# Designing a nanobody against a STAS/SEC14 domain protein

The target is a STAS/SEC14 domain-containing protein from Hymenobacteraceae.

Target sequence: MIHTRTEYAITGYDELLQGVFLRFLRKGTSEEFREANQRLLQTMREYSTQRVNLDVLHLGLVSPEDQRWMANLIIPRLAELAPNNYLYIAVVVPESTFTRLAMKSIEDMSNGKGICDYCQFPNLVEAKQWLFLQPSGVLVK

Starting nanobody, numbered sequentially along the chain: DVQLVESGGGLVQPGGSLRLSCAASESIFSIEFMAWYRQGPGEQRELVAVIDSKGIADYADSVKGRFTISRDNAKNMVYLLMSNLRPEDTAVYYCNRVYHSPWGQGTQVTVSS

The predicted pose of the binder on its target:
């Protein structure tokens, strides 16, 4: 596993999954949220893959502006960098209704763009099991 | 999209209570999230409370322990019971599914002596 860790988030490439990941470690500011997603984009530039794992168990609130930013900029940019311009996004979500509402909003805004399959899971094990069934698009080296 | 009509607002003294109602034009049974937002004078609209289809609710820190959201899928109603009201709760209150769905007119809550 190749990653960058801050107090706010871990971002990296999971060699076994052949996927990029972002795990939030605590609530933060919009600036911290956007910085972590920019690192996810950079990881995708270095390790192009169709598999994305987001762990939002500790994320907290995401403003409507940041929800739109994710759906209209980040997710499309990730898809542009991915093999076949298509993503499989597995999101590990908490019981928190605020966080689940935000993830649903991002999903709804991304729906119909033809660039991703976005699925939510209660835990990391189920999220990774689902991602293993999806194409990674990773070239054999 | 579902039409949503807010009601139950009014003028109340600090420490008082109000129950807001949100009537939906059609069944809300399959709607995963119903939420209350508010917009105070000169402020942006903020999320106050949300409830999912199983009745699991969450609240903004500023209202925890004072406000209760509930939904009655059989009556296509969502409620916000507000207790121990404070002047900073003065706002127009809105019911919605997700932030990006069309907004209703809202209902004014004014907390003052």
């Amino acid at each position: 596993m190749i990653h960058t860790r801050t107090e706010y988030a871990i971002t990296g490439y999971d060699e076994l999954l052949q996927g990029v990941f972002l795990r939030f470690l605590r609530k933060g500011t919009s600036e911290e949220f956007r910085e972590a997603n920019q690192r996810l984009l950079q990881t995708m530039r270095e390790y192009s893959t169709q598999r994305v794992n987001l762990d939002v168990l500790h994320l907290g609130l995401v403003s409507p502006e940041d929800q739109r930013w994710m759906a209209n900029l980040i997710i499309p940019r990730l898809a542009e960098l991915a093999p076949n311009n298509y993503l499989y996004i597995a999101v590990v979500v908490p019981e928190s209704t605020f966080t689940r509402l935000a993830m649903k909003s991002i999903e709804d805004m991304s729906n119909g763009k033809g660039i991703c399959d976005y699925c939510q899971f209660p835990n990391l094990v189920e999220a990774k099991q689902w991602l293993f069934l999806q194409p990674s698009g990773v070239l054999v080296k | 999209d579902v039409q949503l009509v807010e009601s139950g607002g009014g003028l109340v003294q600090p420490g008082g209570s109000l129950r807001l109602s949100c009537a939906a034009s059609e069944s809300i049974f399959s709607i995963e999230f119903m939420a209350w937002y508010r917009q105070g004078p000169g402020e942006q609209r903020e999320l106050v409370a949300v409830i999912d289809s199983k009745g699991i609710a969450d609240y903004a820190d500023s209202v925890k322990g004072r406000f209760t959201i509930s939904r009655d899928n059989a009556k296509n109603m969502v409620y916000l019971l507000m207790s121990n009201l404070r002047p900073e709760d003065t706002a127009v209150y809105y019911c919605n599914r997700v932030y990006h769905s069309p907004w209703g007119q809202g209902t004014q809550v004014t907390v003052s002596s």

All structures and effects on binding described here come from computation, not from experiment.

## Round 1: glutamine in place of Ile56

Q: What does glutamine in place of Ile56 do in the binder's CDR2 loop?

A: It gives a predicted loss and is dropped. Ile56 has a backbone hydrogen bond with target Thr97, whereas the mutant cannot be placed reliably. Branched, nonpolar isoleucine may hold this backbone in position better.

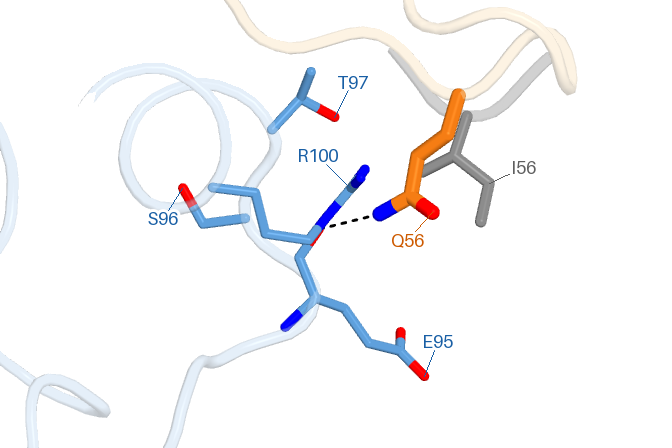
Glutamine (orange) in place of Ile56 (gray), with target Glu95, Ser96, Thr97 and Arg100 (blue). Throughout, dashed lines are the polar contacts of just the one model drawn; the text counts only contacts that most of the models share.

## Round 2: histidine in place of Ala57

Q: How does histidine in place of Ala57, also in CDR2, fare?

A: It ranks better and becomes the baseline. Both residues only graze target Thr97, so the benefit may be indirect. Binder Ile56 now rests against Thr97, and binder Asp58 trades its packing there for a backbone hydrogen bond.

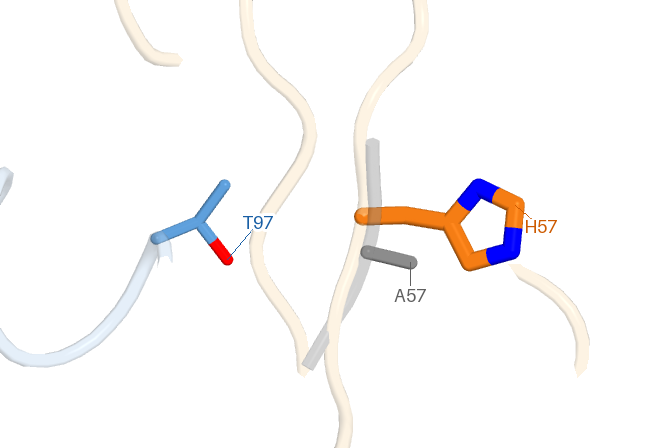
Histidine in place of Ala57, with target Thr97.

## Round 3: tyrosine in place of His100

Q: What follows from tyrosine in place of His100 in CDR3?

A: The predicted effect is strongly negative, so histidine stays. It hydrogen-bonds to target Ser105 and lies against Met109, while the mutant has no dependable binding arrangement. Tyrosine's hydroxyl may be hard to accommodate here.

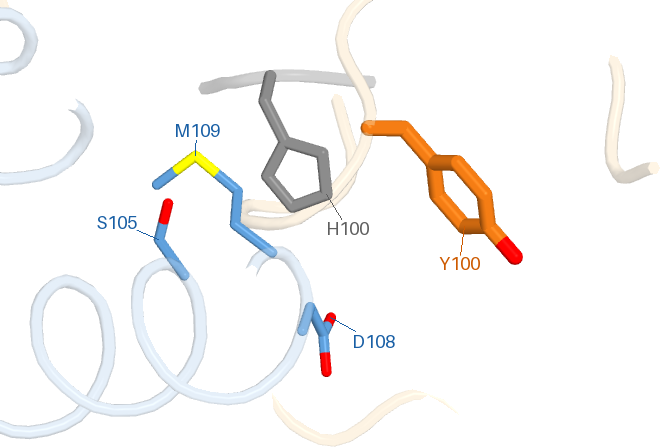
Tyrosine in place of His100, overlaid on the earlier complex, with target Ser105, Asp108 and Met109.

## Round 4: asparagine in place of Asp58

Q: How does CDR2 respond to asparagine in place of Asp58?

A: The design ranks worse and is set aside. Asp58 has a backbone hydrogen bond with target Thr97 and contacts Phe98. The mutant docks differently, with Asn58 against target Leu133, suggesting that the carboxylate helps set the original orientation.

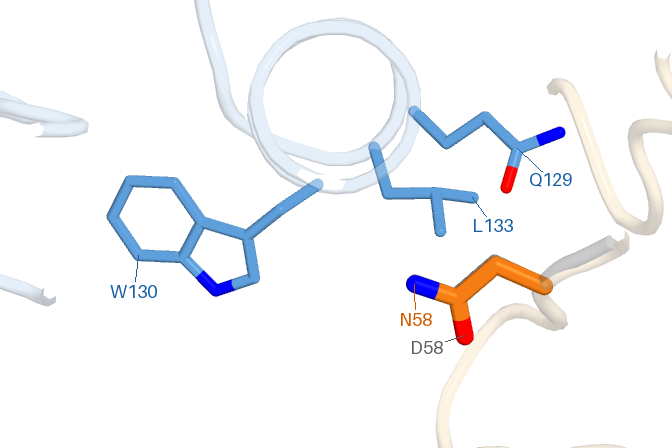
Asparagine in place of Asp58, with the old binder overlaid on the new arrangement and target Gln129, Trp130 and Leu133.

## Round 5: tryptophan in place of Tyr59

Q: What happens with tryptophan in place of Tyr59 in CDR2?

A: A large predicted loss leaves the baseline unchanged. Tyr59 only brushes target Phe98, yet the mutant's placement is uncertain. So faint a contact does not explain the result.

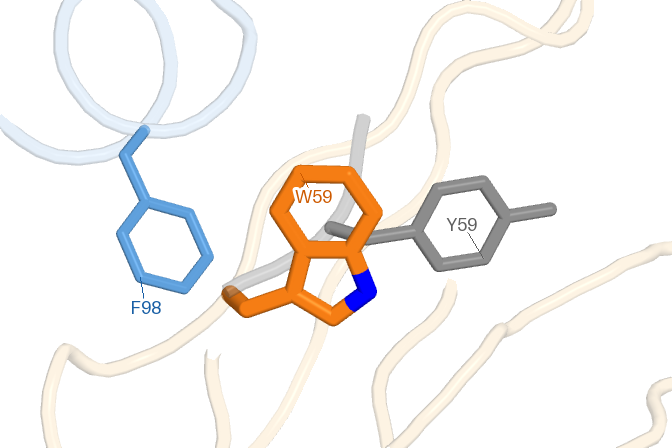
Tryptophan in place of Tyr59, with target Phe98.

## Round 6: glutamate in place of Tyr59

Q: And glutamate in place of Tyr59?

A: It is predicted to be tolerated, ranking about level, and is not adopted. Like tyrosine, glutamate hardly reaches target Phe98. Binder His100 gains packing against target Ser105 while binder Asp52 loses it against target Thr97, and these shifts may cancel.

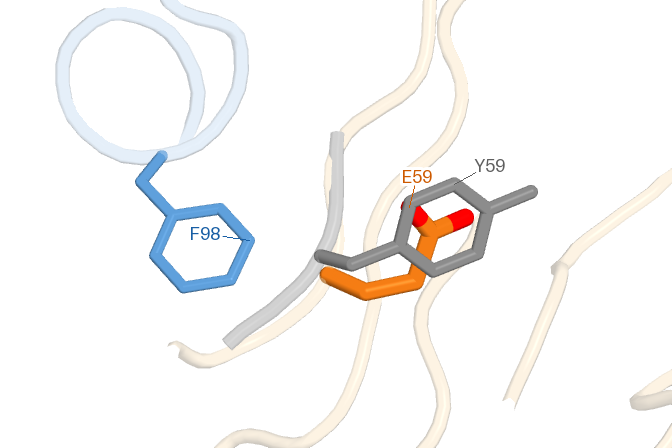
Glutamate in place of Tyr59, with target Phe98.

## Round 7: tyrosine in place of Phe33

Q: What does tyrosine in place of Phe33 do in CDR1?

A: It is predicted to be very damaging and is dropped. Phe33 nestles against target Arg100, Leu101 and Lys104, but no convincing complex emerges with tyrosine. Leucine and the carbon stems of the basic residues probably offer a poor home for a hydroxyl.

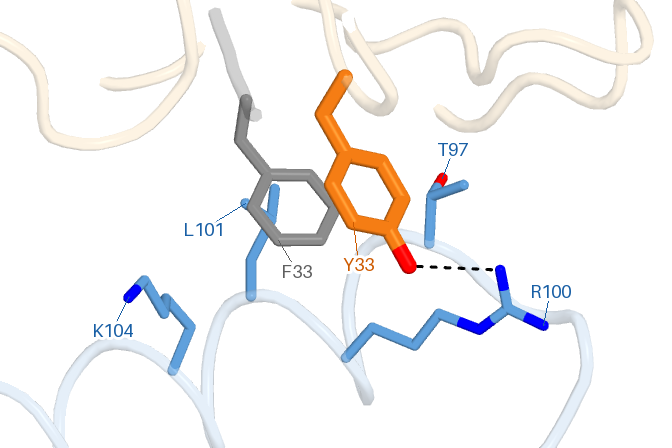
Tyrosine in place of Phe33, with target Thr97, Arg100, Leu101 and Lys104.

## Round 8: phenylalanine in place of Val50

Q: How does phenylalanine in place of Val50 fare in CDR2?

A: The mutant is far less likely to bind, by the model, so valine stays. Val50 fits against target Thr97, Phe98 and Leu101. The mutant cannot be docked with confidence, perhaps because a ring overfills that space.

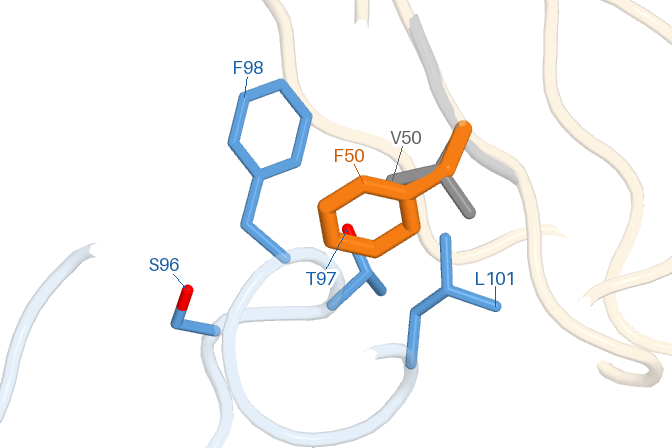
Phenylalanine in place of Val50, overlaid on the earlier complex, with target Thr97, Phe98 and Leu101.

## Round 9: asparagine in place of Tyr99

Q: What comes of asparagine in place of Tyr99 in CDR3?

A: It ranks far worse and is discarded. Tyr99 leans on target Pro64, while the mutant finds no reliable fit. Aromatic rings pair well with proline, and small, polar asparagine probably cannot supply that surface.

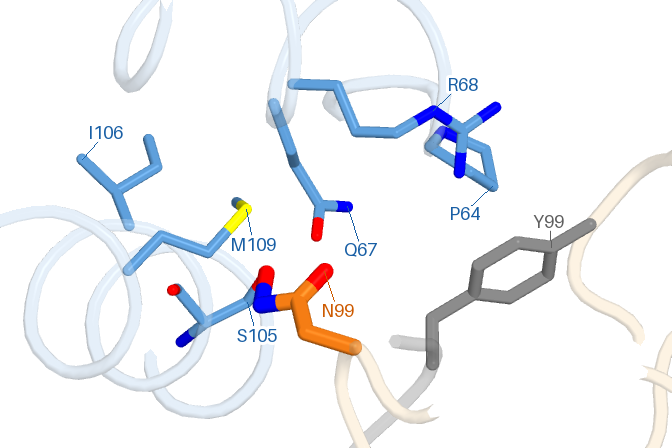
Asparagine in place of Tyr99, with target residues including Pro64, Gln67 and Arg68.

## Round 10: methionine in place of Asp58

Q: What about methionine in place of Asp58 in CDR2?

A: The predicted loss is large, and aspartate remains. Its contacts with target Thr97 and Phe98 give way to an uncertain complex. Together with the asparagine result, this suggests a preference for a short, charged side chain.

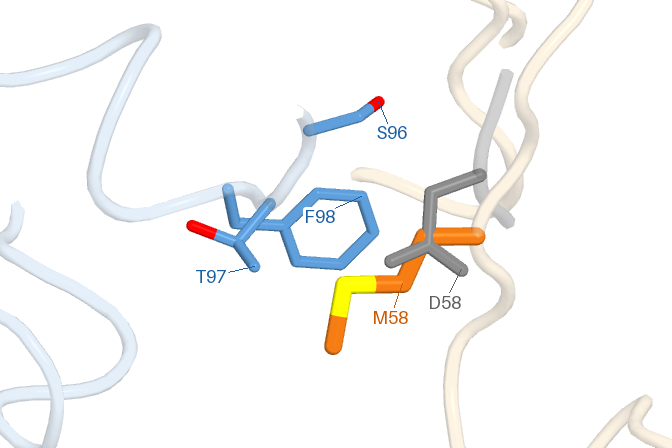
Methionine in place of Asp58, with target Ser96, Thr97 and Phe98.

## Round 11: glycine in place of Val98

Q: How does CDR3 respond to glycine in place of Val98?

A: A large predicted gain makes this the baseline. Valine presses against target Leu101 and Ser105, whereas glycine merely skims Leu101. Binder Asp58 adds hydrogen bonds to target Thr97, and binder His100 switches its hydrogen bond from target Ser105 to Gln67. Removing bulk may let the surrounding interface settle.

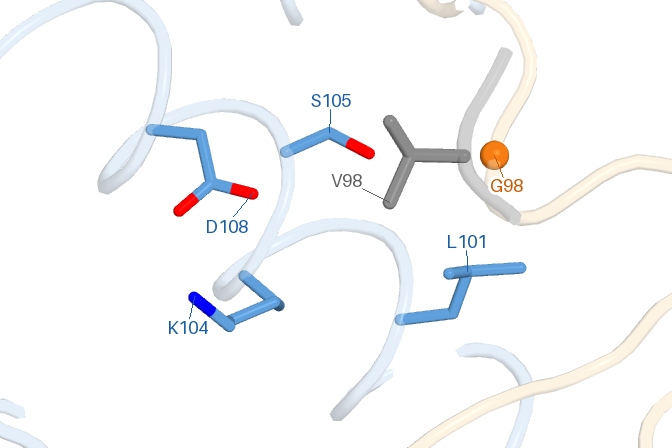
Glycine in place of Val98, with target Leu101, Lys104, Ser105 and Asp108.

## Round 12: aspartate in place of Tyr59

Q: What does aspartate in place of Tyr59 do in CDR2?

A: The predicted effect is negative, so tyrosine stays. Either residue scarcely meets target Phe98, pointing to an indirect cause. A backbone hydrogen bond to target Thr97 appears at binder Val50 but disappears at Asp58. Binder Leu47 and His100 also lose packing against target Leu101 and Pro64, respectively.

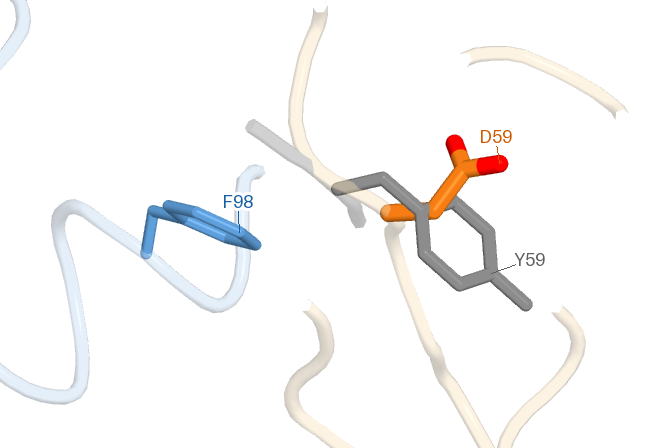
Aspartate in place of Tyr59, with target Phe98.

## Round 13: valine in place of Asp58

Q: How does valine in place of Asp58 fare in CDR2?

A: It ranks far worse and is dropped. Asp58 now hydrogen-bonds with the backbone and side chain of target Thr97, while the mutant has no trustworthy placement. Valine's nonpolar side chain presumably cannot sustain that network.

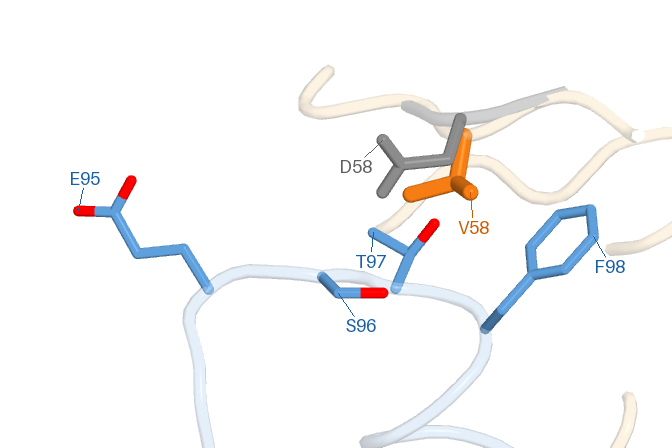
Valine in place of Asp58, overlaid on the earlier complex, with target Ser96, Thr97 and Phe98.

## Round 14: glutamine in place of Asp52

Q: What follows from glutamine in place of Asp52 in CDR2?

A: It is predicted to be highly damaging, so aspartate remains. Asp52 forms a salt bridge with target Arg100. Glutamine hydrogen-bonds to Arg100 and Thr97 and rests against the latter, but apparently cannot make up for the charge. Binder Ile56 and Asp58 also lose contacts with target Thr97.

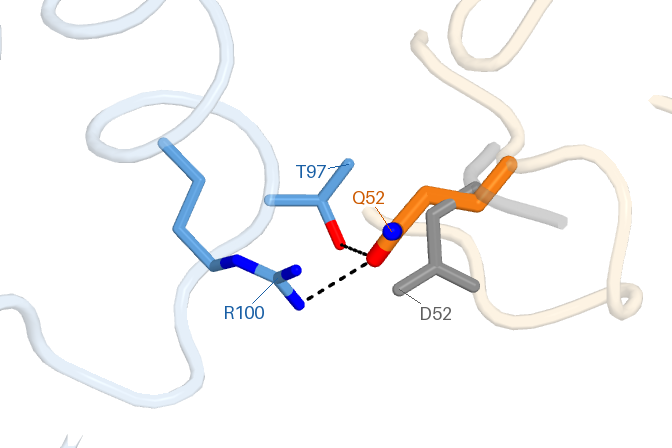
Glutamine in place of Asp52, with target Thr97 and Arg100.

## Round 15: proline in place of Gly98

Q: What happens with proline in place of Gly98 in CDR3?

A: The result is a large predicted loss, and glycine stays. Glycine has little contact with target Leu101, yet with proline the model cannot settle on a complex. Proline's ring adds bulk and restricts the backbone, either of which may disturb the loop.

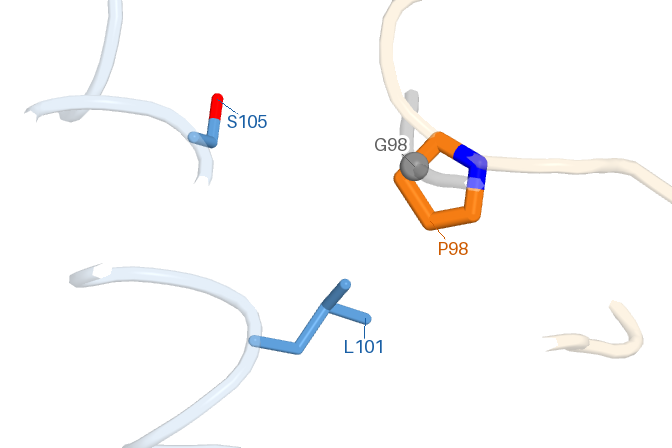
Proline in place of Gly98, with target Leu101 and Ser105.

## Round 16: phenylalanine in place of His100

Q: What does phenylalanine in place of His100 do in CDR3?

A: It is predicted to be advantageous and is kept. Phenylalanine gives up the hydrogen bond to target Gln67, retains packing against Pro64, Gln67, Arg68 and Met109, and adds Ser105. Binder Val50 gains a backbone hydrogen bond to target Thr97. A nonpolar ring seems to suit this patch. Tyrosine's loss comes from a baseline still carrying Val98, so its hydroxyl may not be the only cause.

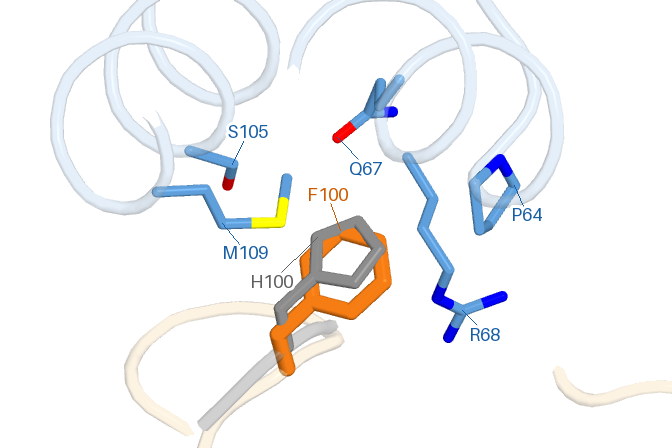
Phenylalanine in place of His100, with target Pro64, Gln67, Arg68, Ser105 and Met109.

## The resulting design

The best design carries histidine in place of Ala57, glycine in place of Val98 and phenylalanine in place of His100. It ranks far better than the start, and its interface is predicted with confidence.

Final sequence: DVQLVESGGGLVQPGGSLRLSCAASESIFSIEFMAWYRQGPGEQRELVAVIDSKGIHDYADSVKGRFTISRDNAKNMVYLLMSNLRPEDTAVYYCNRGYFSPWGQGTQVTVSS

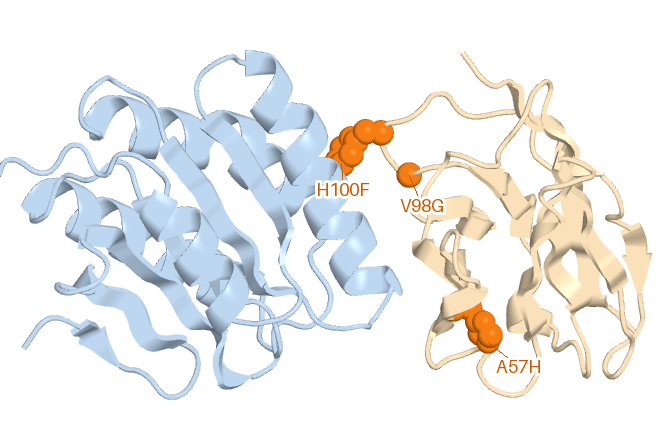
The final complex, with the target pale blue, the binder pale orange and the mutated side chains as orange spheres.

## What this target wants from a binder

The predictions favor nonpolar packing around target Thr97, Phe98 and Leu101, supplied by binder Phe33, Leu47, a compact Val50, Ile56 and Ala60. They also favor short acidic side chains in CDR2: Asp52 to pair with target Arg100, and Asp58 to hydrogen-bond with target Thr97. Binder His57 appears to help indirectly.

In CDR3, the model prefers glycine at 98 followed by aromatic rings, with Tyr99 against target Pro64 and Phe100 against the patch that includes target Arg68 and Met109.

On the binder, the predictions argue against neutralizing Asp52 or Asp58, adding bulk at 50 or 98, and putting tyrosine at 33 or 100 or a polar amide at 56 or 99. Even position 59, which hardly meets the target, calls for care: glutamate is predicted to be tolerated, but aspartate and especially tryptophan are not.